The binder covers a patch where the N-terminal tail and an adjoining helix meet neighbouring strands and loops on its target, a pyridoxamine 5'-phosphate oxidase family protein from Nisaea. All structures and outcomes here are computed predictions, plausible but untested by experiment.

Target sequence: MSEKQDMDPEAIALIDRASALFSKAPENADAPFRYPVLSTVARDGSPNGRTLVLRTANPATWQATLHTDSRAEKVAELAANDAAMLVFYDQQASMQLRLKGTISQKLDKAALKAIWEKLPASTRPNYRASLSTGSAISAAGDGIAPSGALSGFENFSVLTFTTETVDILQLARSGNRRYRLDVLSGTGTWLIP

Starting nanobody (VHH): QVQLQESGGGLVQPGGSLRLSCAASGFFIYLMIMSWVRQAPGEGREWVSAIIPRQGDTYYADSVKGRFTIARDNVKNTLYLLMDSLKSDDTAVYYCARARNLGFRRGDYDIWGQGTQVTVSS

Predicted starting complex, target first:
């Protein structure tokens, strides 16, 4: 019984590799982990998903932040059901990472403004489009032009992802390895890959 | 069952050394923020040292910096506090504790050990 309390050095090494890829990705535009899929639950209970940019990644807590247009479909979905998953894949590392948890949109306006003011000038027009993402249009390019009068900040939001479980799959010719950890309780176990 | 159990306390002369141990069960210390906290007679609890998950960066209260070393053995799932150059002011019950979040200096702990007594007396 006591021997099951020891943490396997192979598990430690696997978690360290995943954590390094995760935490370093926001600062490296070429990192595949910078572009995870965010999975959400639609209002009708069906799955929905899209790629977003990983903006921060805390290796101690596995917390992440993403930026979004507050008018986007995912914002309404998350208001109704905050359950979410981030799915990462790095082909060179042969690693899939899945973070399961919840999303909050509760940064105050001062915190949001501070983040907004640090954005590259080239990204701010994305939040000024006259129609929200996903709106139906008659021809390619319709509705993209900025409204001109809007700063864009009123459409800017930050998603804070709070991770509950981490699932790491390492592919290898020598044998695949899969490990799941629970962030809050500090427990984990090997899984069948 | 989640548990922390300290050992290694005792009576020591000023300038002496002790090593405290804290055996964890029911979770992996490698994955959690772990701290040592002490309580002298008639006083509140005082944070002493912490080690953060995985990377293992260490933090110390000013009163012990340079004299105490926090360490962990992830294979044995055991936290240590190596105490050197002990002073009478270090006399206290020493607890290991698991922090709930990154606020370990503010005393936000969800699991505590029973404590081990350290007495520094000439």
């Amino acid at each position: 019984m006591s021997e099951k309390q020891d943490m396997d050095p192979e598990a430690i090494a696997l978690i360290d590799r995943a954590s390094a890829l995760f935490s370093k990705a926001p600062e490296n535009a070429d990192a595949p982990f910078r572009y995870p899929v965010l999975s959400t639950v639609a209002r009708d209970g069906s799955p929905n998903g899209r790629t977003l940019v990983l903006r921060t990644a805390n290796p101690a807590t596995w917390q992440a932040t993403l930026h979004t247009d507050s008018r986007a479909e995912k914002v309404a979905e998350l208001a109704a059901n905050d359950a979410a998953m981030l799915v990462f894949y790095d082909q060179q590392a042969s690693m899939q990472l899945r973070l399961k948890g919840t999303i909050s949109q509760k940064l105050d306006k001062a915190a949001l403004k501070a983040i907004w003011e640090k954005l590259p000038a080239s990204t701010r027009p994305n939040y000024r489009a006259s129609l929200s993402t996903g709106s139906a249009i008659s021809a390619a390019g319709d509705g993209i032009a900025p409204s001109g009068a809007l700063s864009g900040f009123e459409n800017f939001s930050v998603l804070t992802f709070t991770t509950e479980t981490v699932d790491i799959l390492q592919l290898a010719r020598s044998g695949n390895r899969r490990y799941r950890l629970d962030v809050l309780s500090g427990t984990g176990t090997w899984l069948i890959p | 069952q989640v548990q922390l159990q300290e050992s290694g306390g005792g009576l020591v002369q000023p300038g002496g050394s002790l090593r405290l141990s804290c055996a964890a069960s029911g979770f992996f210390i490698y994955l959690m923020i772990m701290s040592w906290v002490r309580q002298a007679p008639g006083e509140g609890r005082e944070w002493v040292s912490a080690i953060i998950p995985r990377q293992g960066d260490t933090y110390y209260a000013d009163s012990v910096k340079g004299r105490f070393t926090i360490a962990r053995d992830n294979v044995k799932n055991t936290l240590y506090l190596l105490m050197d150059s002990l002073k009478s002011d270090d006399t206290a019950v020493y607890y290991c504790a698991r922090a709930r979040n990154l606020g370990f200096r503010r005393g936000d702990y969800d699991i505590w050990g029973q404590g081990t007594q350290v007495t520094v007396s000439s």

Numbering runs sequentially along each chain, without an antibody scheme. Each candidate makes swaps in the baseline, the best binder so far.

## Candidate 1

Q: Binder Phe28, in CDR1, touches target Gln5, Asp6, Met7, Thr187 and Gly188, and shares a backbone hydrogen bond with Gly186. Does F28Y disrupt association with the target?

A: No, predicted association is greatly promoted, and F28Y enters the baseline. Tyr28 keeps the Met7 contact and the backbone bond, while binder Val75 gains target Pro9. These contacts do not readily explain so large a gain.

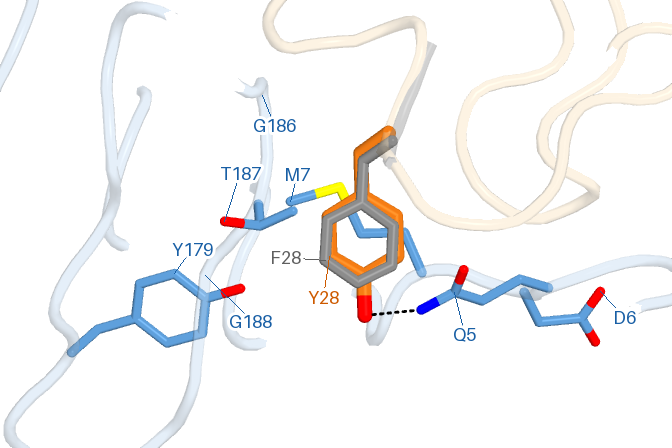
F28Y, with the old side chain gray, the new one orange and target residues, including Met7 and Gly186, blue. Each close-up shows one of several predicted models, with close polar atoms joined by dashes; some don't hold up in repeat predictions, and the text doesn't count them.

## Candidate 2

Q: Binder Pro53, in CDR2, rests on target Ala60, and Arg98, in CDR3, hydrogen-bonds to the backbone of target Ser185. Does the P53Q+R98S variant still hold on as well?

A: No, it is predicted to hold far less well. Gln53 adds a hydrogen bond to Ala60's backbone, but Ser98 has no steady partner. Binder Arg54 trades target Ala60 and Trp62 for a salt bridge with Asp16. Either swap could be responsible, and neither is kept.

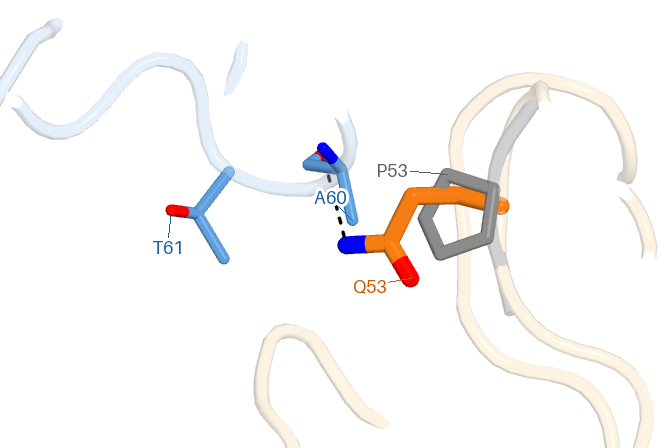
P53Q beside target Ala60 and Thr61.

## Candidate 3

Q: Binder Arg54, in CDR2, touches target Ile15, Ala60 and Trp62 and hydrogen-bonds to the Pro59 and Ala60 backbones. Ala99, in CDR3, has no steady contact. Does R54L+A99V compromise recognition?

A: No, modelled recognition improves, and both swaps join the baseline. Leu54 lies against Ile15 and Trp62, Val99 has no lasting contact, and binder Tyr28 picks up target Thr187. Leucine plausibly suits this hydrophobic spot, though Val99 may help indirectly.

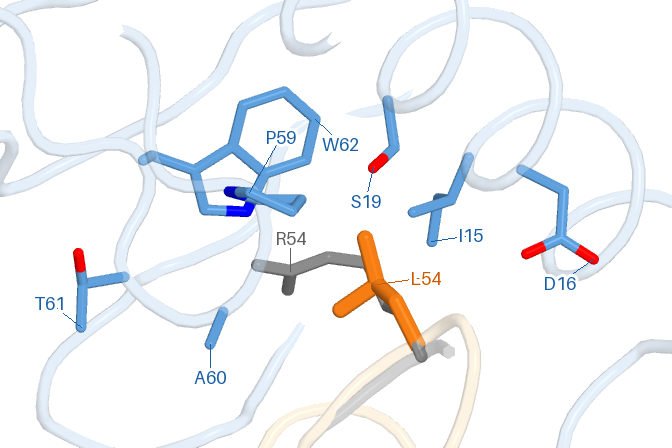
R54L near target Ile15, Ala60 and Trp62.

## Candidate 4

Q: In the binder's CDR1, Tyr30 touches target Met7, Ile12 and Ile15 and hydrogen-bonds to Asp16 and Ile12's backbone. Its neighbour Leu31 touches target Met7, Leu181, Gly186 and Thr187. Is Y30G+L31Q an upgrade or a downgrade?

A: A large predicted downgrade, so the baseline stays. The binder cannot be placed reliably, leaving its contacts unknown. Removing a ring and making its neighbour polar probably strips away much of the hydrophobic interface.

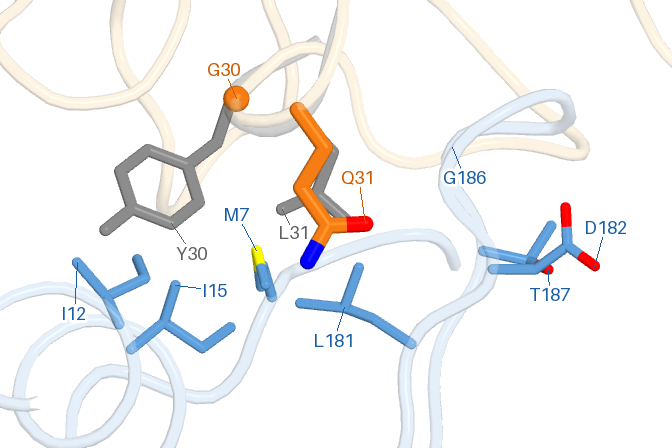
Y30G+L31Q laid onto the earlier design's pose, near target Met7, Ile12 and Leu181.

## Candidate 5

Q: Binder Pro53 touches target Ala60, and Leu102, in CDR3, touches target Thr61. Imagine the baseline with only P53S+L102N changed. How would its affinity compare?

A: Predicted affinity is roughly unchanged, and the swaps are not adopted. Ser53 hydrogen-bonds to Ala60's backbone, Asn102 has no steady contact, and binder Tyr28 loses target Thr187. The new bond may offset the lost packing.

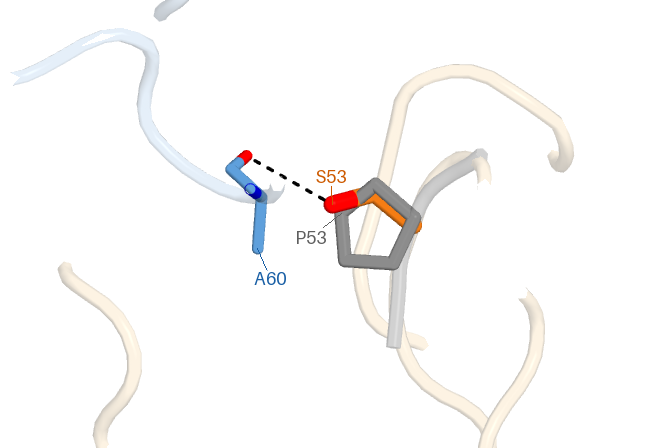
P53S beside target Ala60.

## Candidate 6

Q: Binder Tyr30 engages target Met7, Ile12, Ile15 and Asp16, while binder Leu54 meets target Ile15 and Trp62. May I ask whether Y30R+L54V is bad news for binding?

A: Yes, the prediction is very bad news, and both are dropped. No dependable bound arrangement emerges. Arginine may suit the hydrophobic helix face poorly despite nearby Asp16, and valine may be too short, but their effects cannot be separated.

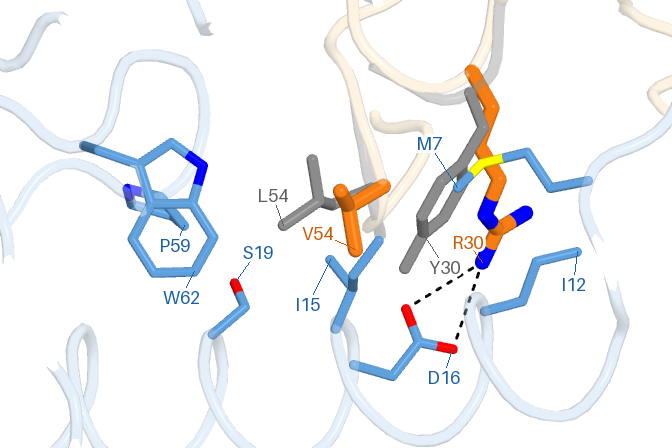
Y30R+L54V near target Ile12, Ile15, Asp16 and Trp62.

## Candidate 7

Q: Binder Leu31 sits among target Met7, Leu181, Gly186 and Thr187, and binder Arg98 bonds to target Ser185. Does L31M+R98L disrupt association?

A: Yes, predicted association is severely disrupted, so the baseline stands. Met31 keeps all those partners except Met7, while Leu98 makes no steady contact. Leucine's side chain cannot replace arginine's hydrogen bond, though methionine's different shape could matter as much.

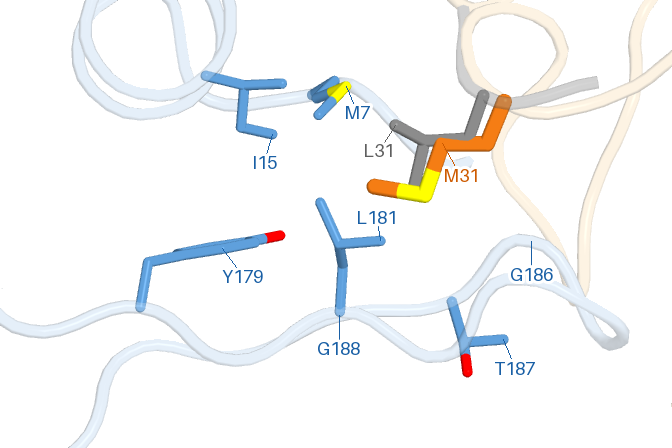
L31M among target Met7, Leu181, Gly186 and Thr187.

## Candidate 8

Q: Binder Tyr30 covers target Met7, Ile12 and Ile15 and hydrogen-bonds to Ile12 and Asp16. Does the Y30I variant hold on as well as before?

A: No, its computed hold is far weaker, and it is discarded. Ile30 touches only Ile12. Hydrophobicity alone seems insufficient here, since isoleucine lacks both the ring's reach and the hydroxyl that bonds to the helix.

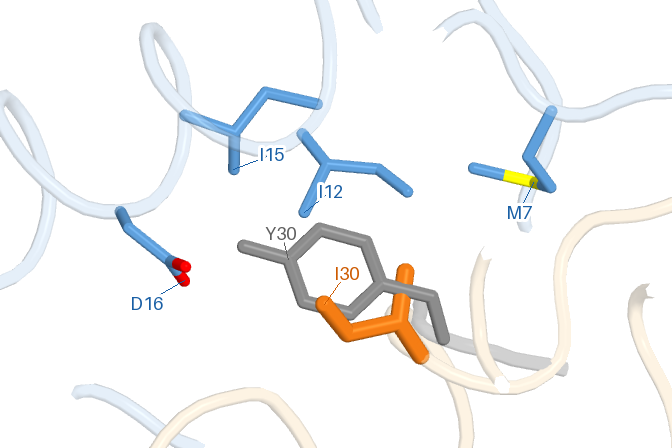
Y30I near target Met7, Ile12, Ile15 and Asp16.

## Candidate 9

Q: Binder Gly26, in CDR1, hydrogen-bonds through its backbone to target Gln5, and binder Leu31 contacts target Met7, Leu181, Gly186 and Thr187. Does G26K+L31D compromise recognition?

A: Yes, modelled recognition is badly compromised, and neither swap survives. The binder's placement is too uncertain to assign contacts. Burying aspartate's charge among hydrophobic side chains is a likely cost, although lysine may contribute.

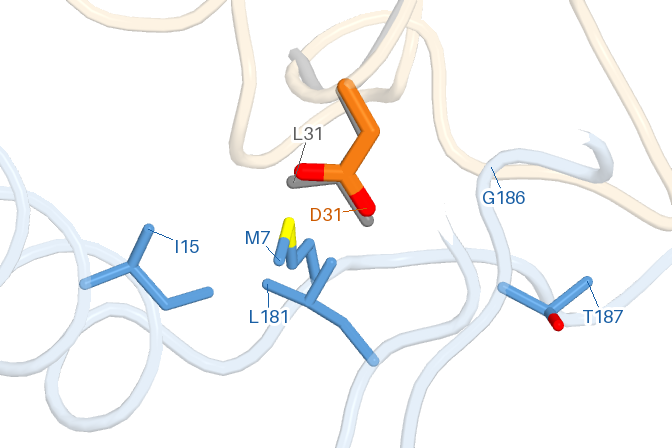
L31D laid onto the earlier design's pose, near target Met7 and Leu181.

## Candidate 10

Q: Binder Tyr28 now touches target Gln5, Met7 and Thr187, with a backbone bond to Gly186. For binding, is Y28H an upgrade or a downgrade?

A: A steep predicted downgrade, so tyrosine stays. His28 loses only Gln5, which hardly explains the drop. With phenylalanine also far behind, the site may prefer a six-membered ring and a hydroxyl together.

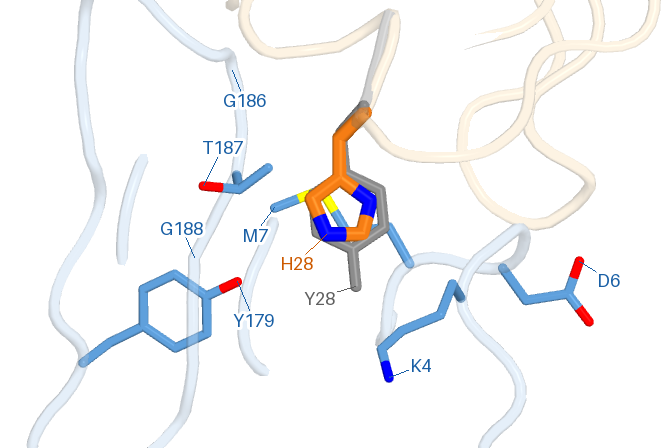
Y28H near target Met7, Gly186 and Thr187.

## Candidate 11

Q: Binder Leu31 links target Met7 with Leu181, Gly186 and Thr187. Imagine a version differing only by L31I. How would its affinity compare?

A: Expected affinity is lower, and leucine remains. Ile31 retains Leu181 and Gly186 but loses Met7 and Thr187. The two side chains are isomers, so shape is the likely cause: isoleucine branches closer to the backbone.

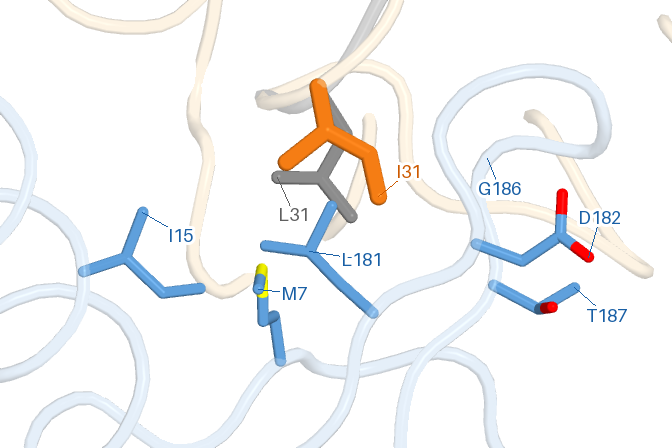
L31I near target Met7, Leu181 and Thr187.

## Candidate 12

Q: Binder Leu31 has hydrophobic partners in target Met7 and Leu181. If you don't mind my asking, is L31H bad news for binding?

A: Yes, predicted binding suffers greatly, and the swap is rejected. His31 touches only target Leu181 and Gly186, and binder Leu54 loses target Ile15. A flat, polar ring probably fits poorly and may unsettle nearby packing.

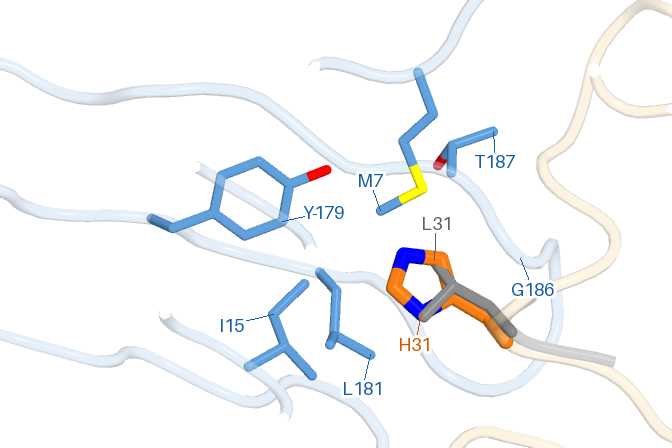
L31H near target Met7, Ile15 and Leu181.

## Candidate 13

Q: Binder Ile52, in CDR2, leans on target Ala60. Does I52T disrupt association?

A: No, computed association is essentially unaffected, and the baseline keeps isoleucine. Thr52 makes no steady contact, and binder Asn77 stops packing against target Gln5. Both lost contacts appear to contribute little.

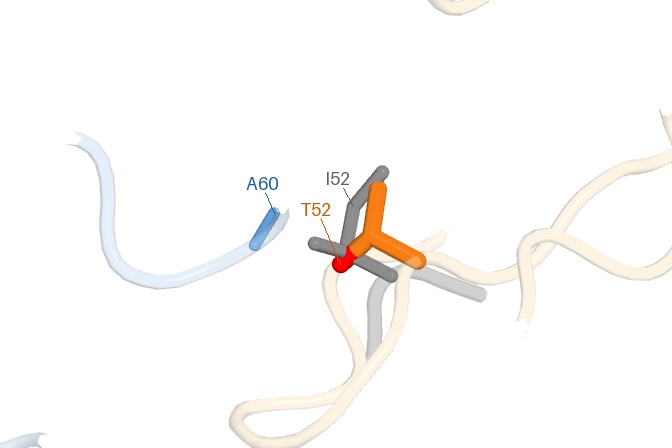
I52T beside target Ala60.

## Candidate 14

Q: Neither binder Ile33, in CDR1, nor Gly103, in CDR3, steadily touches the target. Does the I33F+G103D variant still hold on as well?

A: Yes, it is predicted to hold even better, and both swaps enter the baseline. Phe33 reaches target Thr61, while Asp103 has no steady partner. The larger ring may extend the interface, but an indirect benefit from aspartate is also possible.

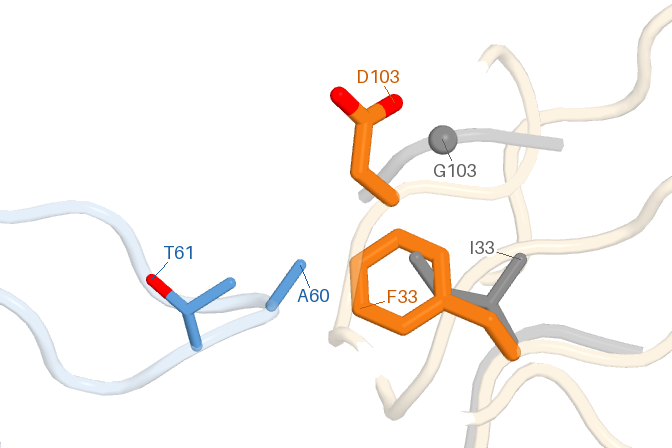
I33F+G103D with target Ala60 and Thr61.

## Candidate 15

Q: Binder Phe27, in CDR1, lies against target Gly186. Does F27Q compromise recognition?

A: Yes, predicted recognition is heavily compromised, so phenylalanine stays. Gln27 touches target Ser185 and hydrogen-bonds to its backbone, while binder Met32 loses target Leu184 and Gly186. The ring may brace CDR1 against this loop in a way one hydrogen bond cannot.

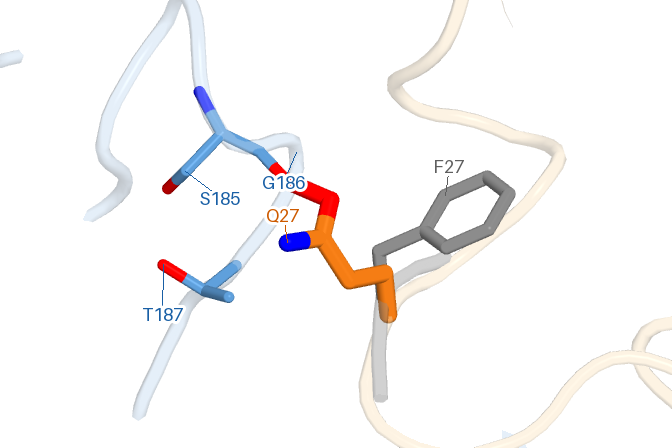
F27Q near target Ser185, Gly186 and Thr187.

## Candidate 16

Q: Binder Gly26 bonds to target Gln5, and binder Tyr30 engages target Met7, Ile12, Ile15 and Asp16. Is G26L+Y30N an upgrade or a downgrade?

A: A modelled downgrade, leaving the baseline unchanged. Leu26 preserves the backbone bond and binder Ala23 gains target Lys4, but Asn30 touches only Met7. Lost helix contacts are the likely cost. The drop is milder than with Y30I, though nothing isolates which swap softens it.

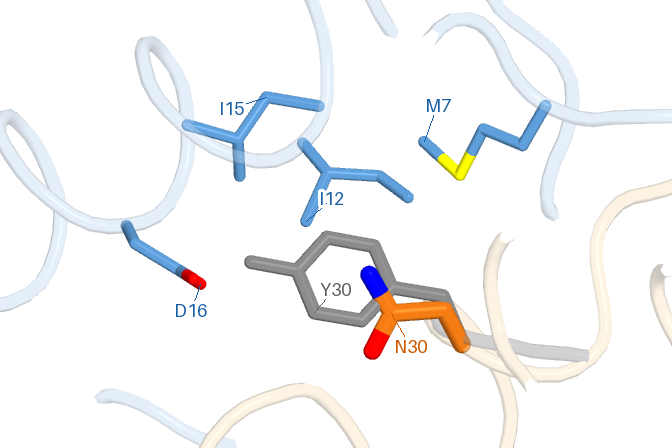
Y30N near target Met7, Ile12 and Asp16.

## Candidate 17

Q: Binder Phe27 meets target Gly186, and binder Leu102 now touches target Thr61, Val183 and Leu184. Imagine changing only F27I+L102F. How would affinity compare?

A: Predicted affinity is lower, and the pair is set aside. Ile27 only grazes target Ser185 and Gly186, Phe102 finds no steady contact, and binder Met32 loses Leu184. Both positions remain hydrophobic, suggesting a shape mismatch at one or both.

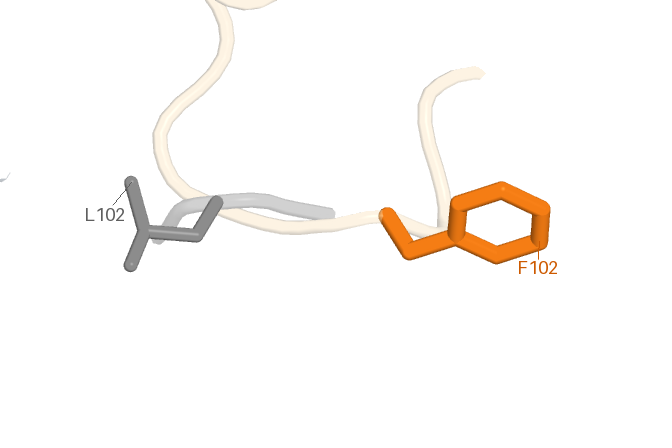
L102F, with the old binder laid onto the new pose and no target residue close enough to draw.

## The resulting design

The best design is candidate 14, carrying F28Y+I33F+R54L+A99V+G103D. It is predicted to bind far better than the starting nanobody, with a confidently modelled interface.

Final sequence: QVQLQESGGGLVQPGGSLRLSCAASGFYIYLMFMSWVRQAPGEGREWVSAIIPLQGDTYYADSVKGRFTIARDNVKNTLYLLMDSLKSDDTAVYYCARVRNLDFRRGDYDIWGQGTQVTVSS

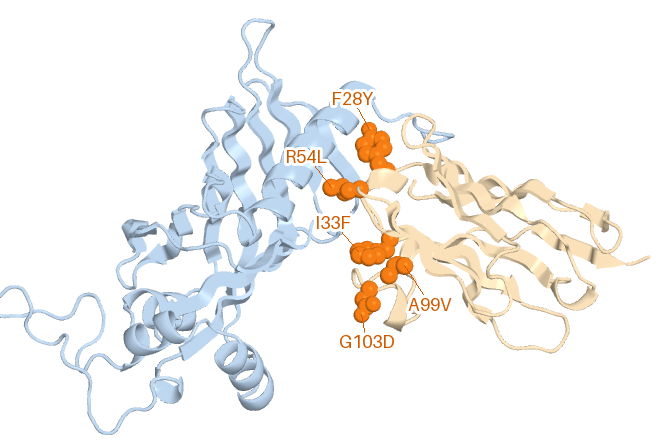
The final complex, with the target pale blue, the binder pale orange and side chains that differ from the start as orange spheres.

## What this target wants

The predictions favor an interface carried by CDR1. They prefer tyrosine at binder position 28, beside target Met7 and Gly186, and another at position 30, combining hydrophobic packing on the helix with a hydrogen bond to target Asp16. Binder position 31 suits leucine, bridging target Met7 and Leu181, and position 27 suits phenylalanine against target Gly186.

Around this core, they favor binder Leu54 against target Ile15 and Trp62, binder Phe33 against target Thr61, and binder Arg98 bonded to target Ser185, although this evidence comes only from paired swaps. Binder positions 52, 53 and 102 appear to tolerate some small polar replacements.

The predictions argue against replacing the rings at binder positions 27, 28 and 30, or putting polar or charged residues at 31, where even a differently branched hydrophobic side chain lowers expected affinity.